User: The target is a bacterial DUF5615 domain-containing protein, and the binder is a 74-residue minibinder.

Target: MKLLFDHNLSPRLVERLVDLYPNSNHLYLMGLDQASDQVIWETAKLQDYLIVTKDSDFNELLILKGFPPKIIWIRLGNCTTKAIESLLRDNYEIILTFLQNNVMRIIALS

Starting design: MKIRARKKGNLVEVNIEDGDKTYSFGFDEKIVAVQYAAPDFIVNFEKGKTSDTIVVIVIDKNGKVSYYDVKIEQ

Modelled complex:
């Protein structure tokens, strides 16, 4: 299960979560920190990433373009990287079930 | 359109009846919002203002948005 973290999240999440989410990446680490949402969308689609974001703008692309990729929407407000890590760890089974569902496109966690 | 929701264990189950078509959805109660992409519409389920309600948002093929406040039956 591969996550793609947007630029509003710390790239340290990649290494901190390697035990549960191996092969995850971050837009900055891929050189895509200045890329448009459409480029990010297509990259995640082609490379089978689940996008992890705090931003609702990806929801508009899913409505217009359909699937994949799937989106995990973090609704924690102002939060630390540790809080985001804990949320993704605590919800591992929910995220796994989400990945396996053929018609779910976005889930929000808080 | 008739929308019913019930809790079954850790799941919220939602049934949508639209004429002679019936759709069933299920999601973990810990999820605060979820979007499904079905062939004929997009539907969002969000937690309502009370723990026993959800907001159902249906977006049809023409982009028409409909909002439903639905009580979760036990």
């Amino acid at each position: 299960m591969k996550l793609l973290f947007d630029h509003n999240l710390s790239p340290r999440l990649v290494e901190r979560l390697v035990d549960l989410y191996p092969n995850s990446n971050h837009l900055y680490l891929m050189g895509l920190d200045q890329a448009s949402d459409q480029v990010i969308w297509e990259t995640a689609k082609l490379q089978d990433y689940l996008i992890v974001t705090k931003d609702s703008d990806f929801n508009e692309l899913l409505i217009l373009k359909g699937f994949p990729p799937k989106i995990i929407w973090i609704r924690l407000g102002n939060c630390t990287t540790k809080a985001i890590e804990s949320l993704l760890r605590d919800n591992y089974e929910i995220i796994l079930t989400f990945l396996q569902n053929n018609v779910m496109r976005i889930i929000a966690l808080s | 359109m008739k929308i019913r929701a019930r809790k079954k264990g850790n799941l919220v189950e939602v049934n949508i009846e639209d004429g002679d078509k019936t759709y069933s959805f299920g999601f973990d109660e810990k999820i605060v919002a979820v979007q499904y992409a079905a062939p004929d519409f997009i539907v969002n389920f969000e937690k309502g203002k009370t723990s026993d309600t959800i907001v159902v948002i249906v977006i049809d093929k023409n982009g028409k948005v409909s909002y439903y406040d639905v009580k979760i039956e036990q």

How does the design sit?

Model: Its fourth strand pairs with the target through backbone hydrogen bonds: binder Val32 and Ala33 to target Ala108, Gln35 to Arg105 and Ile106, and Ala37 to Val103. Binder Val34 rests against target Met104 and Ile107, and Tyr36 against Val103 and Met104. Nearby, binder Asp28, Lys30 and Ile31 gather around Ile94 on a target helix. These structures and every effect on binding are computed, reflecting a prediction model's assessment of the interface rather than a measurement.

User: What does changing binder alanine 33 to isoleucine do?

Model: It is predicted to be neutral, so the starting design remains the baseline, the best design so far. Ile33 keeps the backbone bond and adds contact with target Trp73, Arg75 and Ala108, while binder Val32 loses target Leu109. The gain and loss may cancel.

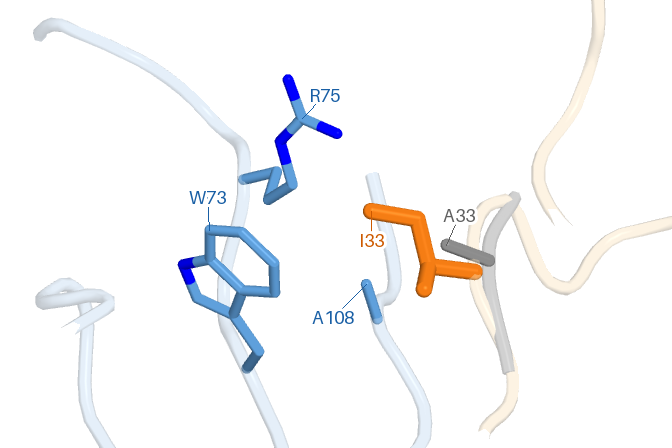
Alanine 33 to isoleucine, with the old side chain gray, the new one orange, and target Trp73, Arg75 and Ala108 blue. The close-ups each come from a single predicted structure, whose polar contacts are dashed; the text counts only contacts that most of the models share.

User: What about isoleucine 31 to glycine with alanine 37 to glutamate?

Model: Computed binding goes down sharply, and the binder cannot be placed reliably. Glycine removes the side chain that covers target Ile94 and Ile107, while glutamate adds a charge where alanine touches target Arg105. Either edit could be responsible.

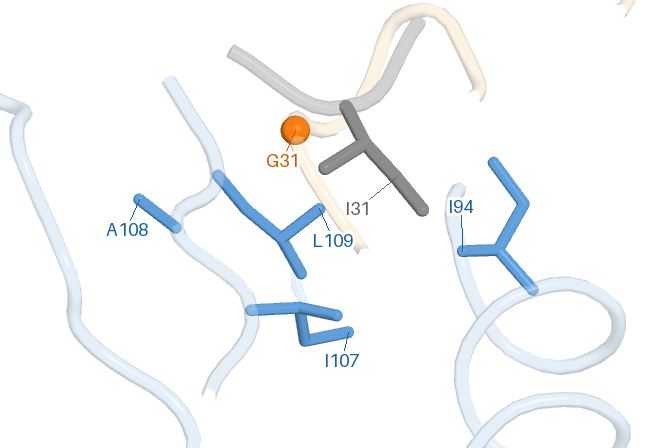
Isoleucine 31 to glycine, laid onto the baseline pose, with target Ile94, Ile107, Ala108 and Leu109.

User: And alanine 33 to methionine?

Model: This edit is predicted to be beneficial and enters the baseline. Met33 keeps the backbone bond and reaches target Phe58, Trp73 and Ile106, while binder Gln35 picks up target Leu62. A long, flexible side chain probably fits this hydrophobic patch better than small alanine or branched isoleucine.

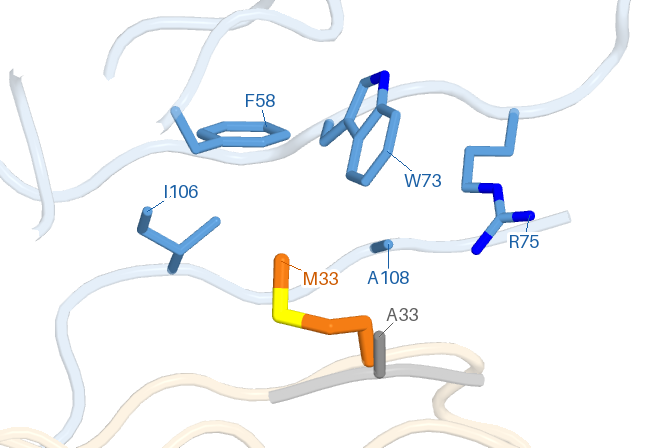
Alanine 33 to methionine, with target Phe58, Trp73 and Ile106.

User: How does glutamine 35 to leucine fare?

Model: It scores far below the baseline. Gln35 lies against target Leu62 and Ile106 in the middle of the paired strand. Leucine might seem suited to those neighbours, yet the binding mode becomes uncertain, suggesting that glutamine's polar tip or slender shape matters.

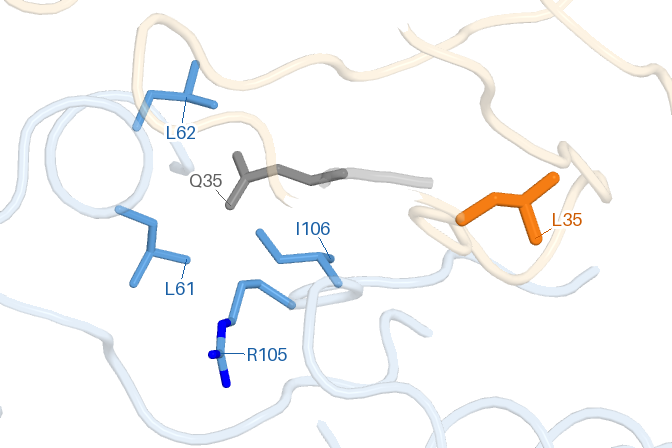
Glutamine 35 to leucine, overlaid on the baseline pose, with target Leu62, Arg105 and Ile106.

User: What happens with aspartate 28 to glutamate?

Model: The edit is predicted to be severely damaging. Asp28 touches target Ile94, whereas the glutamate variant has no dependable placement. The charge is unchanged, so the extra length may be the problem.

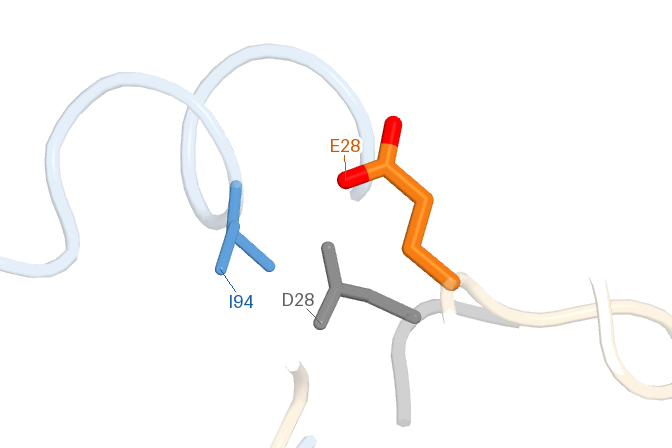
Aspartate 28 to glutamate, with target Ile94.

User: Suppose the step is alanine 38 to leucine?

Model: Computed binding goes up substantially, making this the baseline. Ala38 has no consistent contact with the target, but Leu38 reaches target Val103, plausibly extending the hydrophobic cover along the strand. The gain comes even though binder Gln35 loses target Leu62.

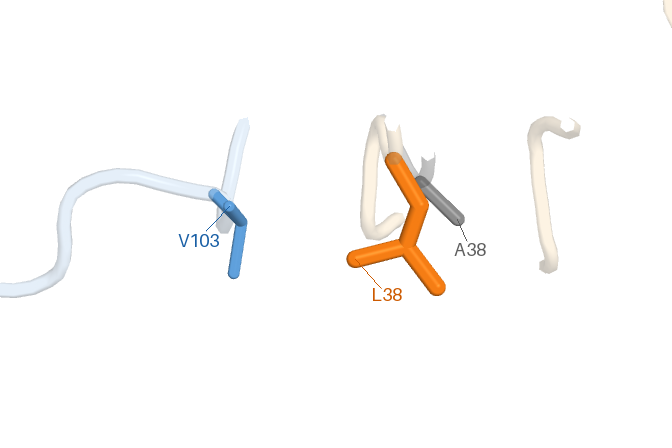
Alanine 38 to leucine, with target Val103.

User: What about isoleucine 31 to valine with methionine 33 to serine?

Model: The pair underperforms badly in silico. Val31 still touches target Ile107 but loses Ile94. Ser33 keeps the backbone bond but gives up target Trp73 and Ile106. Both smaller side chains shed hydrophobic contact, which likely explains the drop, though their shares cannot be separated.

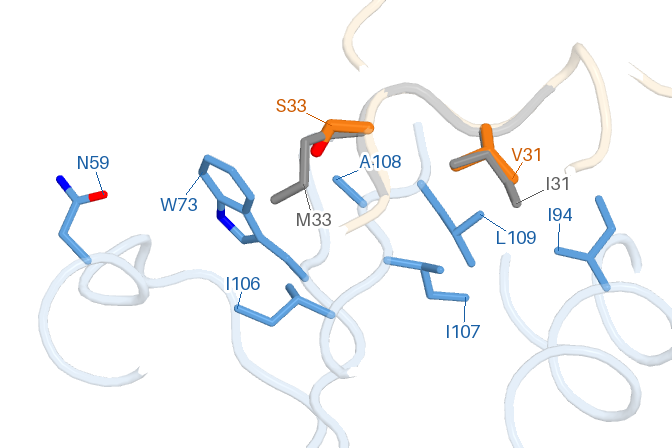
Methionine 33 to serine and isoleucine 31 to valine, with target Trp73, Ile94, Ile106 and Ile107.

User: And aspartate 28 to leucine?

Model: It is predicted to be strongly deleterious. Leu28 touches target Ile94 just as aspartate does, so the contacts do not explain the result. Together with the glutamate step, it suggests that this position needs a side chain both short and polar.

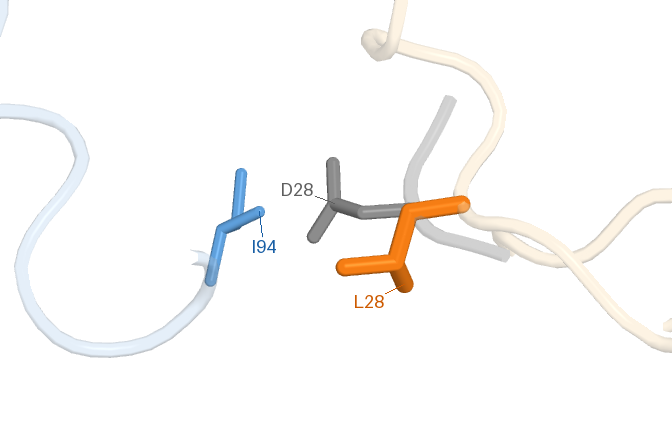
Aspartate 28 to leucine, with target Ile94.

User: What comes of methionine 33 to tyrosine with alanine 37 to leucine?

Model: This variant scores above the baseline, and both edits carry forward. Tyr33 retains target Trp73 and Ile106 and also leans on Ala108. Leu37 keeps its backbone bond but trades contact with target Arg105 for Phe67 and Pro68, nonpolar loop residues that should suit leucine. Binder Gln35 also gains a hydrogen bond to target Arg105. This step alone cannot divide the credit.

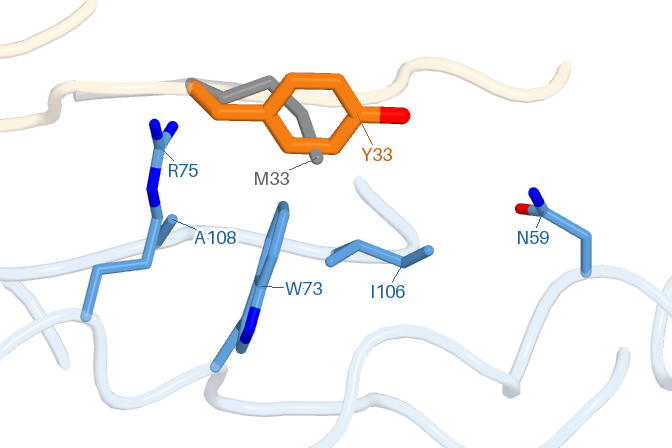
Methionine 33 to tyrosine, with target Trp73, Arg75, Ile106 and Ala108.

User: How about tyrosine 33 to phenylalanine with tyrosine 36 to aspartate?

Model: Computed binding goes down steeply, leaving no trustworthy model of the complex. Position 33 loses only a hydroxyl, while position 36 swaps a ring lying against target Val103 and Met104 for a short, charged group. The latter is the likelier cause, although it is not isolated here.

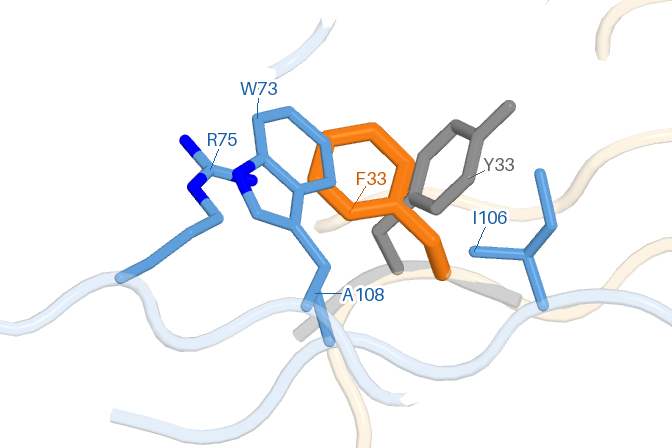
Tyrosine 33 to phenylalanine, laid onto the baseline pose, with target Trp73, Ile106 and Ala108.

User: And tyrosine 33 to proline with tyrosine 36 to glutamate?

Model: Together they are predicted to be highly damaging, and the binder's position becomes uncertain. Proline lacks the backbone NH used in strand pairing, so it could disrupt the link to target Ala108. Glutamate brings charge to the nonpolar surface of target Val103 and Met104. Both may contribute.

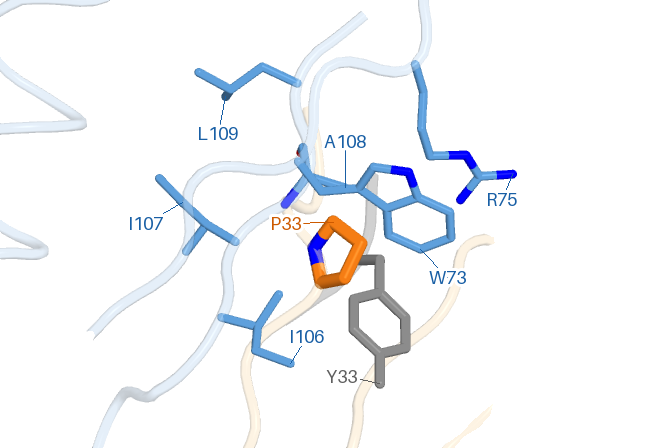
Tyrosine 33 to proline, overlaid on the baseline pose, with target Trp73, Ile106 and Ala108.

User: What does valine 32 to histidine with leucine 37 to valine do?

Model: The variant scores far below the baseline. Both positions keep their backbone bonds, but His32 exchanges valine's contacts with target Arg75, Ala108 and Leu109 for contact and a hydrogen bond with Ser110. Val37 touches target Arg105 instead of Phe67 and Pro68, and binder Gln35 loses its added bond to Arg105. The new polar contact apparently cannot offset these combined losses.

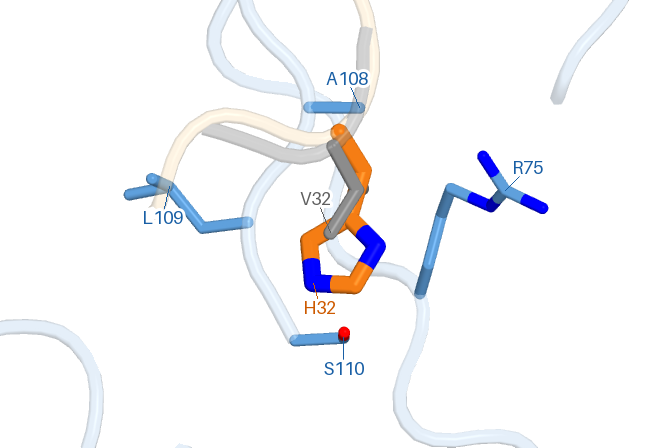
Valine 32 to histidine, with target Arg75, Ala108, Leu109 and Ser110.

User: What about tyrosine 33 to methionine on its own?

Model: It is predicted to be tolerated, scoring about level, so the baseline keeps Tyr33. Methionine holds target Trp73 and Ile106 and the backbone bond, losing only the packing against Ala108. Since the two residues perform alike, Leu37 probably supplies the gain seen when it arrives with Tyr33.

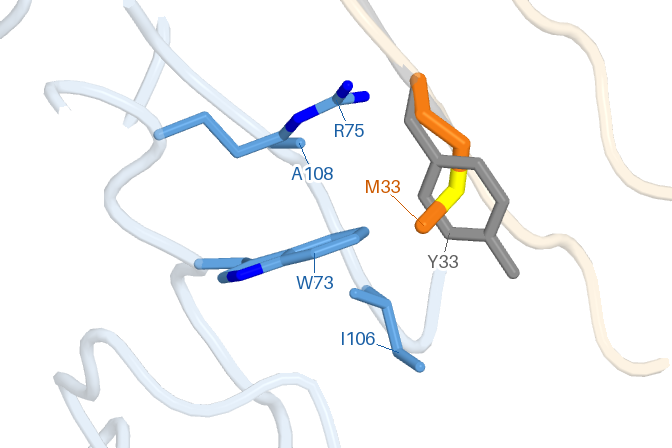
Tyrosine 33 to methionine, with target Trp73, Ile106 and Ala108.

User: And glutamine 35 to phenylalanine?

Model: The edit is predicted to be strongly deleterious, with no reliable docking. Gln35 touches target Ile106 and hydrogen-bonds to Arg105 beyond the backbone pairing, whereas phenylalanine offers a bulky ring without a polar group. As with leucine, a hydrophobic replacement seems ill suited here.

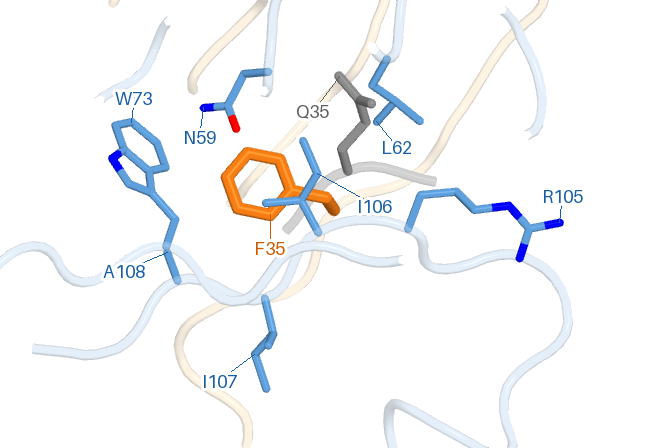
Glutamine 35 to phenylalanine, with target Leu62, Trp73, Arg105 and Ile106.

User: How does tyrosine 36 to isoleucine fare?

Model: It underperforms the baseline in silico. Ile36 still meets target Val103 and Met104, which binder Phe25 and Phe27, respectively, now touch too. However, binder Leu38 loses Val103. The smaller, branched side chain may rearrange the local packing at the expense of that useful contact.

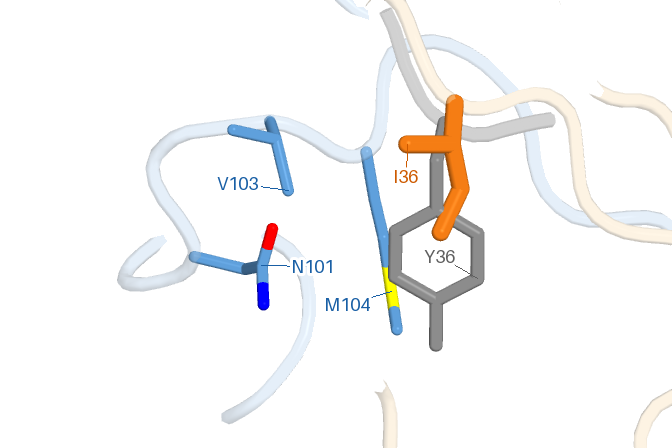
Tyrosine 36 to isoleucine, with target Asn101, Val103 and Met104.

User: What about isoleucine 31 to tyrosine with valine 34 to tyrosine?

Model: Computed binding goes down heavily, and no convincing complex emerges. In the baseline, Ile31 fits against target Ile94 and Ile107, and Val34 against Met104 and Ile107. Large rings may crowd this surface, though neither edit can be blamed individually.

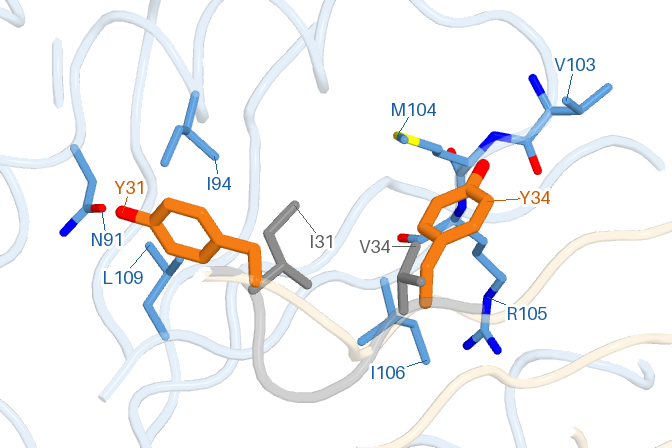
Valine 34 to tyrosine and isoleucine 31 to tyrosine, laid onto the baseline pose, with target Asn91, Ile94 and Met104.

User: Which design is best overall?

Model: The one carrying alanine 33 to tyrosine, alanine 37 to leucine and alanine 38 to leucine: MKIRARKKGNLVEVNIEDGDKTYSFGFDEKIVYVQYLLPDFIVNFEKGKTSDTIVVIVIDKNGKVSYYDVKIEQ

It scores far above the start. Its confidently predicted interface also includes a hydrogen bond from binder Lys30 to target Asn91 and a salt bridge from binder Glu46 to target Arg75.

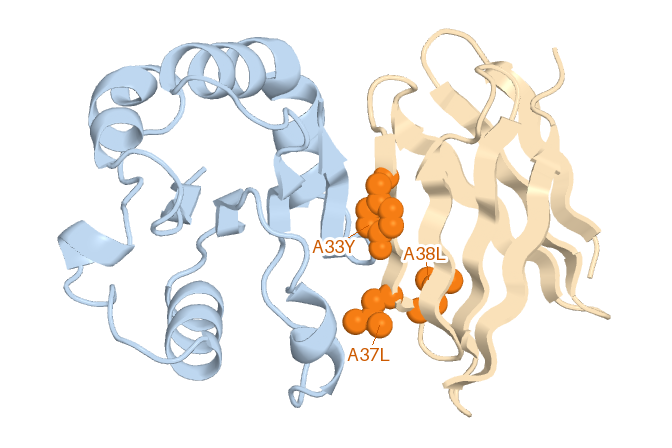
The whole final complex, with the target pale blue, the binder pale orange and side chains that differ from the start as orange spheres.

User: What does this target want from a binder?

Model: The predictions favor a strand, binder residues 32 to 37, paired with the target backbone between Val103 and Ala108, with hydrophobic side chains long enough to reach nearby patches. That means tyrosine or methionine at 33 for target Trp73 and Ile106, leucine at 37 for Phe67 and Pro68, and leucine at 38 for Val103. They also favor keeping the binder's short, acidic Asp28, polar Gln35 and aromatic Tyr36. Its aliphatic Ile31, Val32 and Val34 look worth keeping too, though that evidence comes only from paired edits.

The predictions argue against a longer or nonpolar residue at 28 and hydrophobic replacements at 35. Less certainly, they disfavor shrinking 31 or 37, rings at 31, 32 or 34, serine or proline at 33, and negative charge at 36.